# Fitting a nanobody to a ubiquitin-like domain

The surface this nanobody covers takes in neighbouring strands, their adjoining loops and part of a helix. It belongs to a ubiquitin-like domain-containing protein from Nepetoideae. All structures and binding effects here are computed predictions rather than measurements.

Target: MASESPADATDDRIRVMMESPTADYYIVLKETSKVEVLMESVRKRWGPEYFTLHHGSQLMESHKKLTAYNVRDGSVIKVSYFAEFP

Starting nanobody: EVQLVESGGGLVRAGGSLRLSCAASLRVFVIILNAMGWFRQDPGKEREFVAAIKLFSGSTSYPDSVKGRFTISKDNARNAVYLQMNNLKPEDTAVYYCAVDTNGGDGGYNFDYWGQGTQVTVSS

Folding the sequences together gives this model.
Amino acid sequence: MASESPADATDDRIRVMMESPTADYYIVLKETSKVEVLMESVRKRWGPEYFTLHHGSQLMESHKKLTAYNVRDGSVIKVSYFAEFP
Amino acid sequence: EVQLVESGGGLVRAGGSLRLSCAASLRVFVIILNAMGWFRQDPGKEREFVAAIKLFSGSTSYPDSVKGRFTISKDNARNAVYLQMNNLKPEDTAVYYCAVDTNGGDGGYNFDYWGQGTQVTVSS
């Protein structure tokens, strides 16, 4: 869904904290969102560089939902980007 | 995409205190939140930075003109920030604006959404 009403009494958006080597921010989204939404937020800030997302020790795959990695309100997602190209 | 509403302004005597509040309404499905802050402006002057807080780390920034007198704090659950202003002086008289940075970069600030402002008047 491209837009949702924030006046819905059942607003279930969570705040996910994105931690990178250079900056921190958090992103508000539904927990049923795919990991790709987080990846797009990173690309929007830093362009098309390659990176990985982890929740704890779990490497996150773009097509899976946040719930597959037990991401909840206040969860911290570590952003690691490839600093080295061959 | 973000609507900011300030409150808590008013008239106070020099040496007094005020607490400003700012609430953010997030009008879009997905949004980045880096920082929130306060600026102030007298008519005919440039907008002056007053305080900022990084919403994840809680790291704060102040110019020398308010350092030690003003304190910014946050309530992430409410998407809100507060400015505690103590030992107010006539020169603190201004319209105070809340701002949010939905861009954020390499540790800096880039405020892109602004509130309508709340008047603070400090009388002698």

Numbering is sequential along each chain, with no antibody scheme. Replacements are always in the binder, mostly its binding loops (CDR1 to CDR3), and each trial modifies the running best.

## Trial 1

Problem: The starting design has no reliable pose, so its Phe56 in CDR2 has no assignable contacts. What does Phe56Arg do?

Solution: It ranks higher and becomes the running best. Arg56 lies against target Met17, Asp24 and Tyr25, where a long, positive side chain plausibly suits the mix of nonpolar and acidic groups.

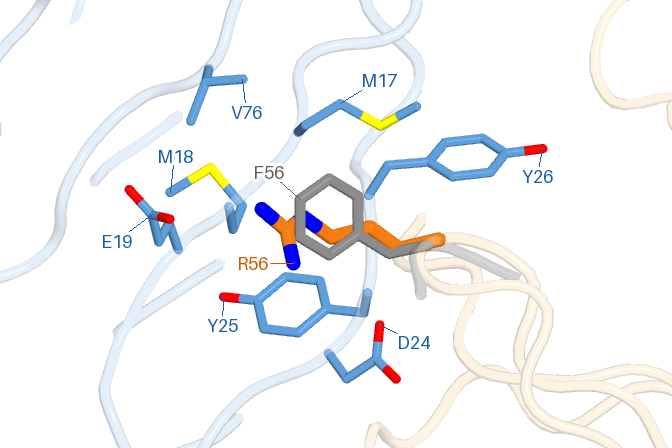
Phe56Arg near target Met17, Asp24 and Tyr25, with the old side chain gray, the new one orange and target residues blue. Throughout, dashed lines are the polar contacts of just the one model drawn; the description keeps to bonds found in a majority of the models.

## Trial 2

Problem: Binder Leu26 touches target Val28 and hydrogen-bonds through its backbone to target Arg13. Arg56 covers target Met17, Asp24 and Tyr25, while Gly105's backbone bonds to target Arg45. How does Leu26Met + Arg56Lys + Gly105Tyr fare?

Solution: A large predicted loss rules it out. No dependable pose remains, although lysine preserves the charge, and the cause cannot be isolated.

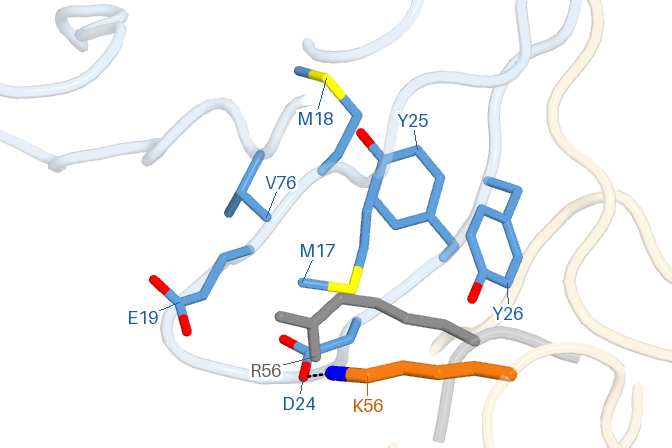
Arg56Lys near target Met17, Asp24 and Tyr25.

## Trial 3

Problem: Leu26 contacts target Arg13 and Val28. Leu33 pairs backbones with target Tyr26 and touches target Val28, and Gly104's backbone bonds to target Arg45. What follows from Leu26Gln + Leu33Phe + Gly104Arg?

Solution: It ranks far lower and is dropped, its placement uncertain. Disturbed strand packing or repulsion from target Arg45 could contribute.

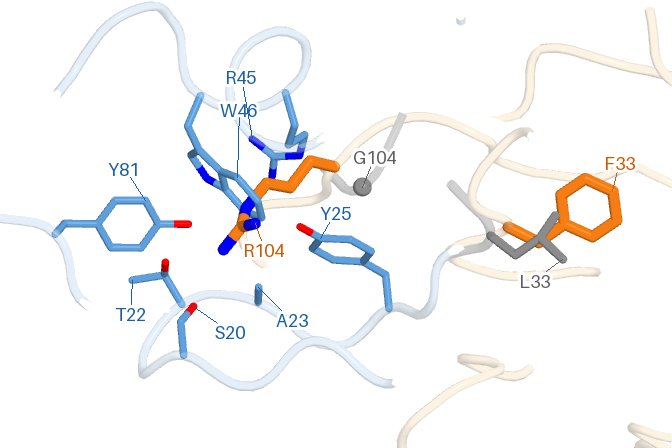
Gly104Arg + Leu33Phe laid onto the earlier pose, near target Tyr25, Arg45 and Trp46.

## Trial 4

Problem: Asn34 grazes target Asp24 and Tyr25, Lys54 rests on that aspartate, and Gly105 bonds to target Arg45. Does Asn34His + Lys54Tyr + Gly105Tyr help?

Solution: It is expected to hurt greatly and is discarded. Three new rings may crowd the interface, but no trustworthy pose shows this.

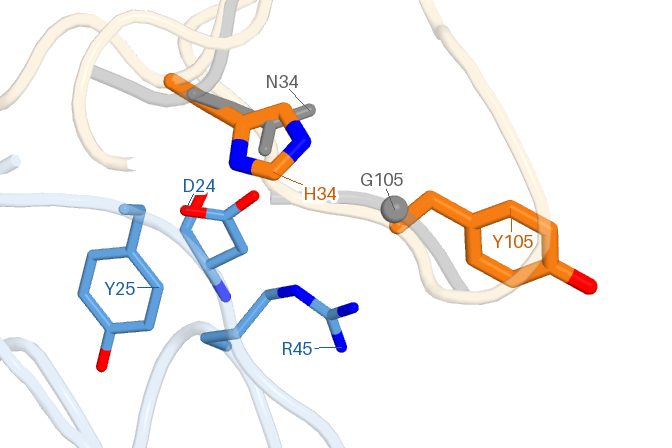
Gly105Tyr + Asn34His laid onto the earlier pose, near target Asp24, Tyr25 and Arg45.

## Trial 5

Problem: Leu26 meets target Arg13 and Val28, Arg56 covers the patch around target Asp24, and Asn103 brushes target Arg45. What about Leu26Asp + Arg56Tyr + Asn103Gln?

Solution: Far inferior by the score, it is set aside. Its pose is unresolved; losing a nonpolar contact and a positive charge may both matter.

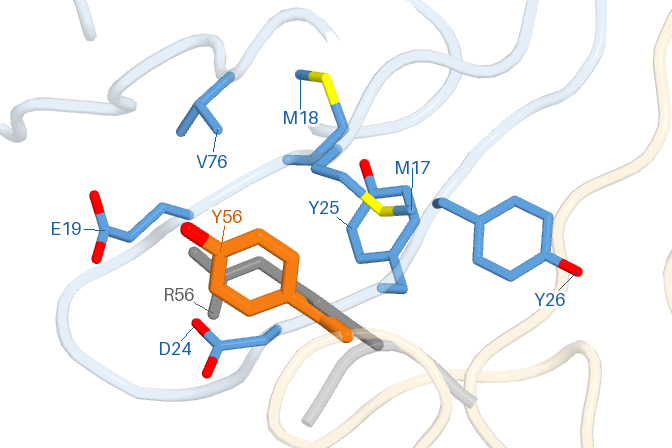
Arg56Tyr near target Met17, Asp24 and Tyr25.

## Trial 6

Problem: Gly104 in CDR3 offers target Arg45 a backbone hydrogen bond. What happens with Gly104Phe alone?

Solution: The variant is predicted to bind more weakly and is not kept. With no reliable pose, contacts cannot explain why.

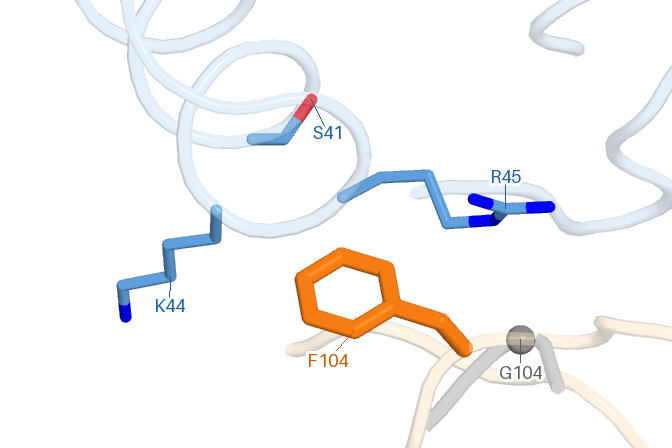
Gly104Phe near target Ser41, Lys44 and Arg45.

## Trial 7

Problem: In CDR1, binder Val28's backbone bonds to target Arg13, which Phe29 only skims. Asn34 grazes target Asp24 and Tyr25. How does Val28Glu + Phe29Trp + Asn34Trp compare?

Solution: A predicted gain makes it the running best. The backbones of Glu28 and Trp29 bond to target Arg13. Trp29 also reaches target Pro6 and Lys30, and Trp34 covers target Asp24, Tyr25, Arg45 and Trp46. The added packing probably outweighs two losses: Leu33's contact with target Val28 and Gly104's hydrogen bond.

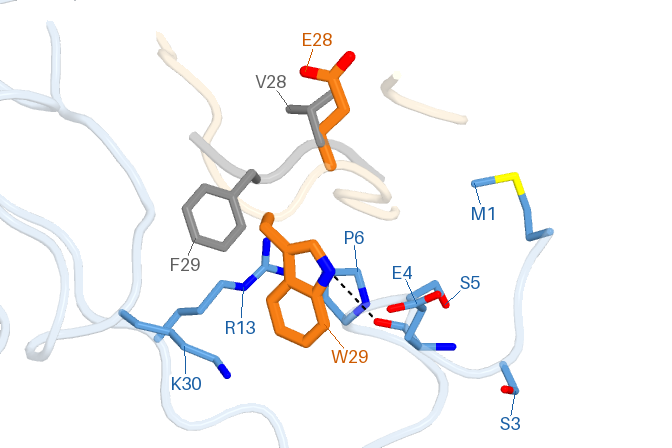
Phe29Trp + Val28Glu near target Pro6, Arg13 and Lys30.

## Trial 8

Problem: Glu28 and Trp29 bond to target Arg13, and Trp29 and Trp34 provide the packing just described. What does Glu28Thr + Trp29Asp + Trp34Ser do?

Solution: It ranks higher, and all three carry forward. Thr28 keeps the backbone bond, Asp29 makes only glancing contacts, and Ser34 hydrogen-bonds to target Asp24's backbone. The tryptophans appear dispensable, though contacts alone hardly explain the gain.

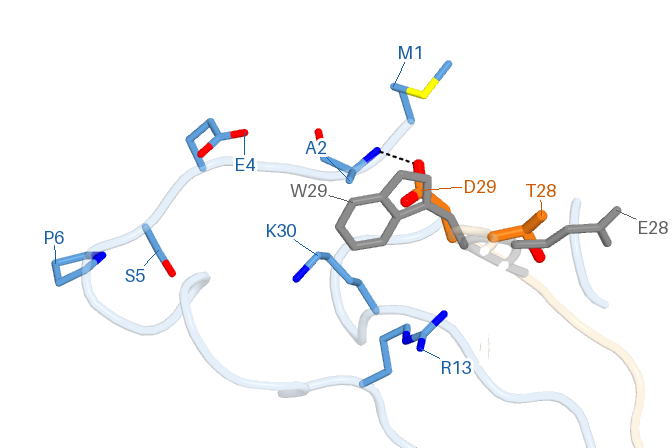
Trp29Asp + Glu28Thr near target Pro6, Arg13 and Lys30.

## Trial 9

Problem: Thr28's backbone bonds to target Arg13, which Asp29 brushes, while Gly104 scarcely reaches target Arg45. Where does Thr28Ser + Asp29Glu + Gly104Trp rank?

Solution: Superior by the score, it becomes the running best. Ser28 and Glu29 both make backbone bonds to target Arg13. Trp104 nestles among target Tyr25, Lys44, Arg45 and Trp46, pairs backbones with target Asp24 and bonds to target Ser41's backbone. Binder Asp106 gains a salt bridge to target Arg45. Ser34 trades its hydrogen bond for packing on target Tyr25, and Asn103 loses a bond to target Arg45.

Tryptophan's broad ring and NH donor, which phenylalanine lacks, may suit this site, although its contribution is not isolated.

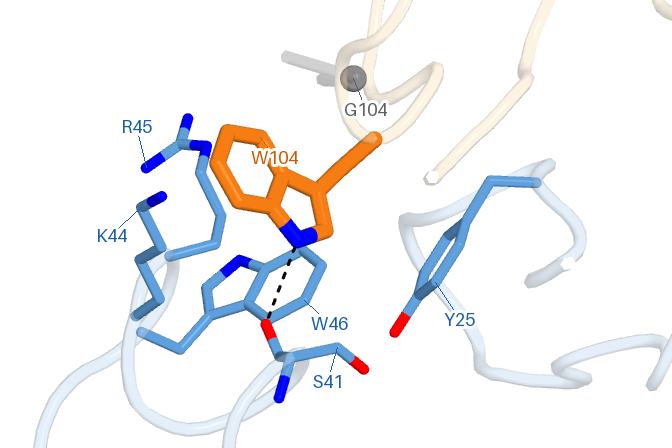
Gly104Trp near target Tyr25, Ser41, Lys44, Arg45 and Trp46.

## Trial 10

Problem: Leu26 bonds to target Arg13 through its backbone and leans on target Val28. What is the effect of Leu26Gly?

Solution: It is predicted to bind far more weakly and is rejected, with no settled pose. Leucine's branched, nonpolar shape may anchor CDR1, consistent with the earlier methionine, glutamine and aspartate variants.

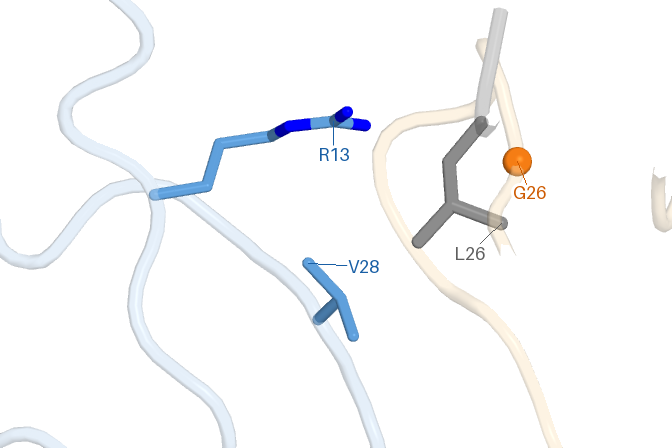
Leu26Gly near target Arg13 and Val28.

## Trial 11

Problem: Arg56 now forms a salt bridge with target Asp24, Ser57 hydrogen-bonds to that same residue, and Trp104 sits against the target helix. How does Arg56Trp + Ser57Tyr + Trp104Asp fare?

Solution: The predicted loss is large, so the running best stands. Both new rings touch target Met17, but the polar bonds to target Asp24 vanish. Asp104 forms a salt bridge with target Arg45, apparently too little compensation.

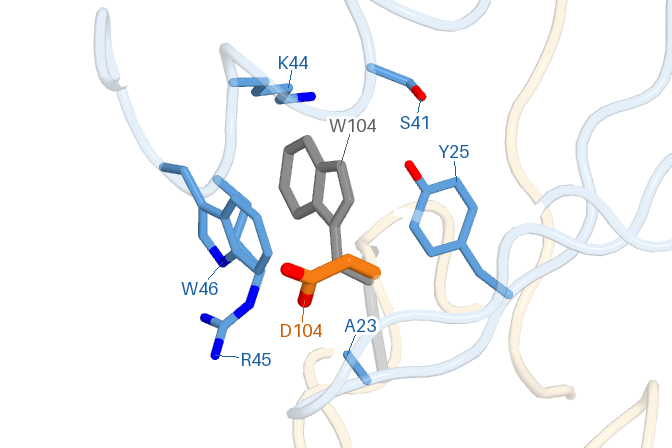
Trp104Asp near target Tyr25, Arg45 and Trp46.

## Trial 12

Problem: Arg56 pairs with target Asp24, Trp104 contacts the helix, and Gly105 skims target Thr22, Ala23 and Asp24. Does Arg56Tyr + Trp104Tyr + Gly105Tyr help?

Solution: It ranks far lower and is dropped. Tyr56 hydrogen-bonds to target Glu19, Tyr104 packs only against target Ala23 and Arg45, and Tyr105 finds no lasting partner. The lost salt bridge and reduced helix packing are likely costs.

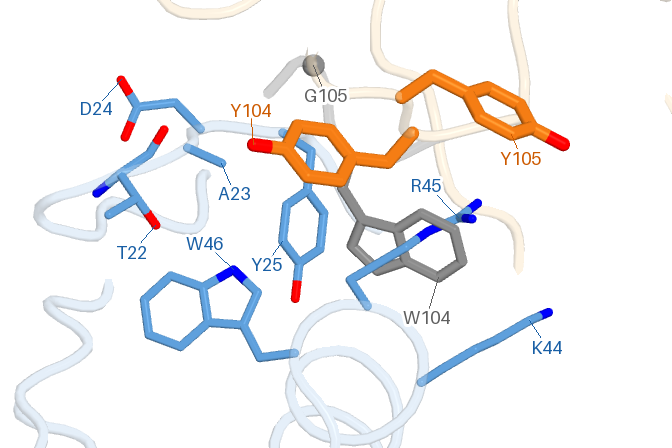
Trp104Tyr + Gly105Tyr near target Ala23, Asp24 and Arg45.

## Trial 13

Problem: Glu29's backbone bonds to target Arg13, Ile32 rests on target Tyr25, and Asn103 grazes that tyrosine. What comes of Glu29Ile + Ile32Val + Asn103Ile?

Solution: It is inferior by the score and not retained. Ile29 keeps the bond, Val32 adds target Ile27 and Arg45, and the backbones of Thr102 and Ile103 bond to target Arg45. However, Ser34 and Trp104 leave target Tyr25, and Trp104 loses its backbone pairing, which may outweigh the additions.

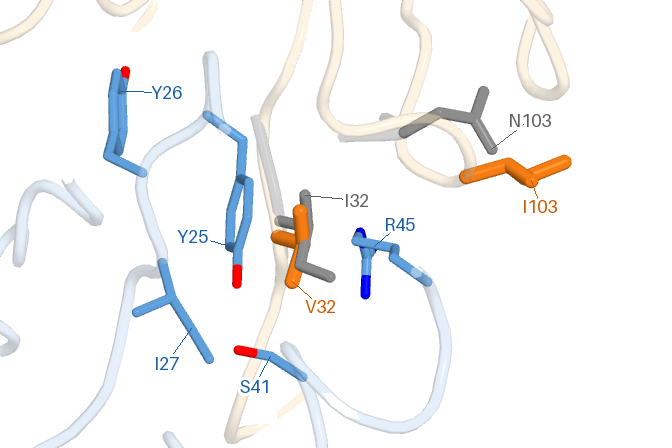
Ile32Val + Asn103Ile near target Tyr25, Ile27 and Arg45.

## Trial 14

Problem: Leu26 touches target Arg13 and Val28, and Trp104 meets the helix. Asp106 contacts target Thr22 and Trp46 and pairs with target Arg45. How does Leu26Gln + Trp104Phe + Asp106Tyr rank?

Solution: Far lower, so it is discarded. No convincing pose emerges, perhaps because three supports change at once.

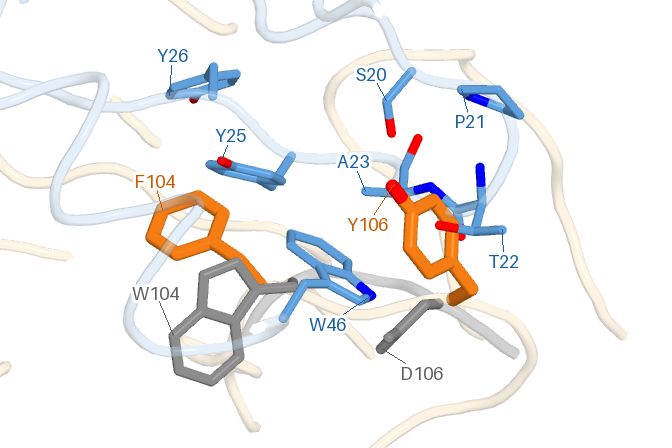
Trp104Phe + Asp106Tyr laid onto the earlier pose, near target Thr22, Tyr25 and Trp46.

## Trial 15

Problem: Ser34 lies against target Tyr25. What does Ser34Asn, restoring the starting residue, do?

Solution: It brings a large predicted loss, and serine stays. Asn34 only brushes target Asp24 and Tyr25. Trp104 loses its bonds to target Asp24 and Ser41, and Asp106 leaves target Thr22. Since bulky Trp34 was tolerated alongside Gly104, serine may matter chiefly by accommodating Trp104.

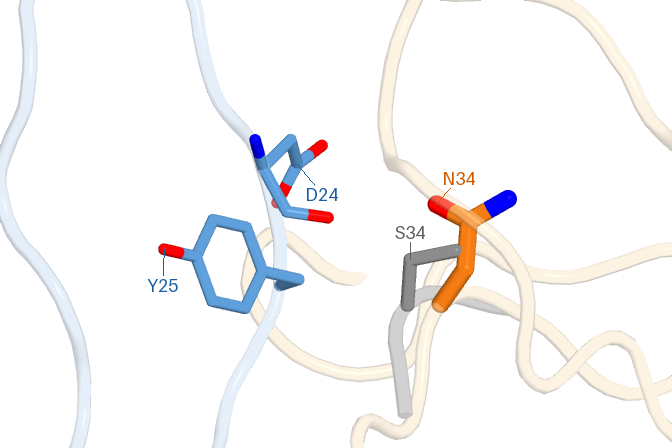
Ser34Asn near target Asp24 and Tyr25.

## Trial 16

Problem: Arg56 covers target Met17, Asp24 and Tyr25, forming a salt bridge with the aspartate. What happens with Arg56Met?

Solution: Binding is predicted to be much weaker, and arginine stays. Met56 touches the same three residues without the salt bridge, while Lys54's packing and Ser57's backbone bond to target Asp24 also go. Arginine's charged tip probably organizes this cluster.

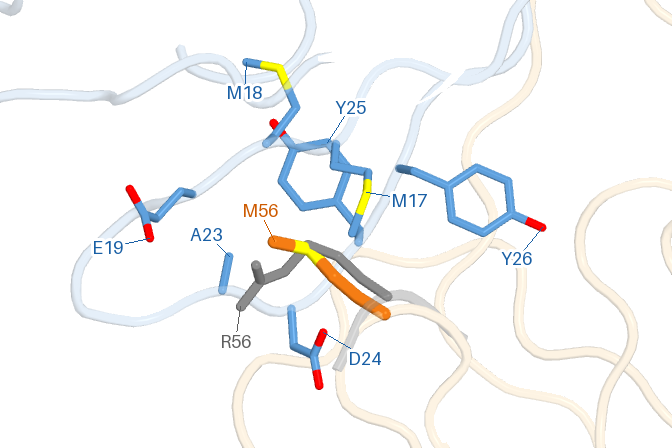
Arg56Met near target Met17, Asp24 and Tyr25.

## Trial 17

Problem: Ile31 and Leu33 pair backbones with target Val28 and Tyr26, respectively, and Trp104 lies along the helix. What about Ile31Arg + Leu33Pro + Trp104Ser?

Solution: It is expected to hurt badly and is dropped, its pose undetermined. Proline lacks a backbone NH and may break the strand pairing, while serine offers little packing surface.

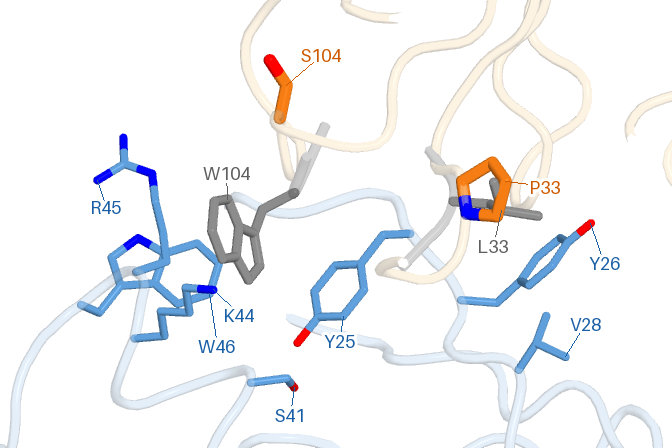
Trp104Ser + Leu33Pro laid onto the earlier pose, near target Tyr26, Arg45 and Trp46.

## Trial 18

Problem: Glu29 bonds to target Arg13, Arg56 pairs with target Asp24, and Trp104 contacts the helix. How does the partial reversion Glu29Phe + Arg56Phe + Trp104Gly compare?

Solution: Far inferior by the score, it is set aside. Phe29 keeps the backbone bond and Phe56 still touches target Met17, but CDR2's polar bonds to target Asp24 disappear. Gly104 makes just a backbone bond to target Arg45. Losses in both loops probably contribute.

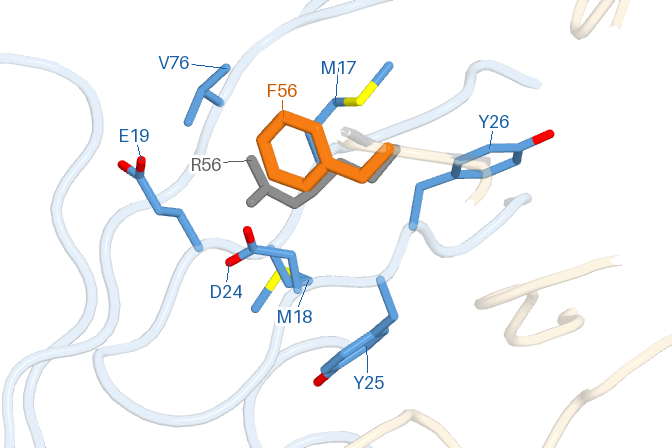
Arg56Phe near target Met17, Glu19, Asp24 and Val76.

## Trial 19

Problem: Leu55 rests on target Tyr26, while Arg56 and Asp106 form salt bridges with target Asp24 and Arg45, respectively. What does Leu55Phe + Arg56Pro + Asp106Ser do?

Solution: It ranks far lower and is not kept. No reliable pose remains, plausibly because both charge pairs are removed.

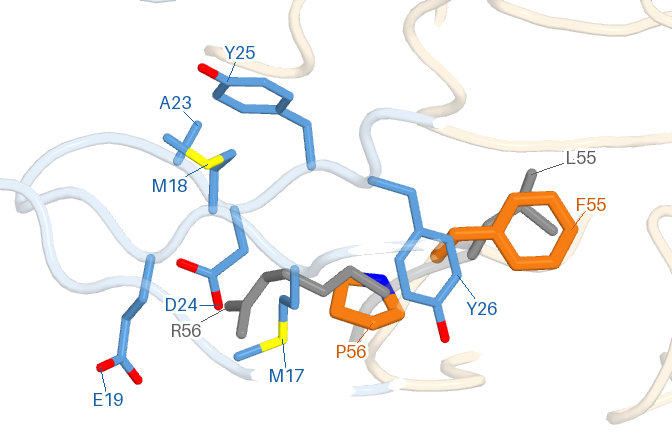
Arg56Pro + Leu55Phe near target Met17, Asp24 and Tyr26.

## What this target wants

The best design comes from trial 9. It carries Val28Ser + Phe29Glu + Asn34Ser + Phe56Arg + Gly104Trp, ranks far above the start and has a confidently predicted interface.

Final nanobody: EVQLVESGGGLVRAGGSLRLSCAASLRSEVIILSAMGWFRQDPGKEREFVAAIKLRSGSTSYPDSVKGRFTISKDNARNAVYLQMNNLKPEDTAVYYCAVDTNWGDGGYNFDYWGQGTQVTVSS

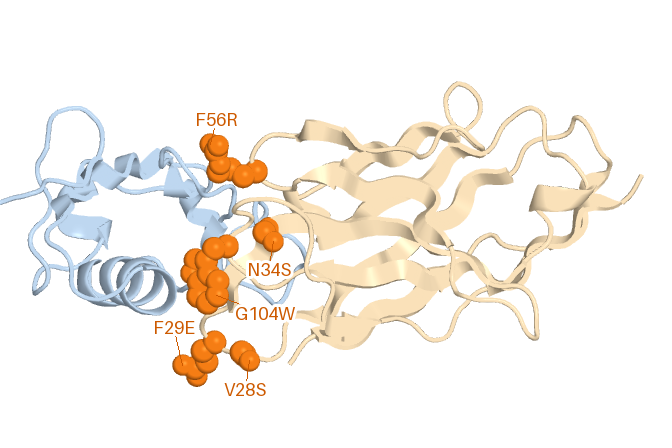
The final complex, with the target pale blue, the binder pale orange and side chains that differ from the start as orange spheres.

In CDR1, the predictions favor nonpolar Leu26 against target Val28, with Ile31 and Leu33 pairing along the target strand. Binder positions 28 and 29 meet target Arg13 through their backbones and appear more tolerant.

Around target Asp24, they favor positive Arg56, supported by Lys54 and hydrogen-bonding Ser57. At the helix, they favor Trp104's broad ring, with small Ser34 nearby and acidic Asp106 facing target Arg45.

Single replacements argue against glycine at binder position 26, asparagine at 34, uncharged methionine at 56 and phenylalanine at 104. Combined replacements suggest, less firmly, avoiding tyrosine at 105, proline in the paired strand, and extra contacts that displace Trp104.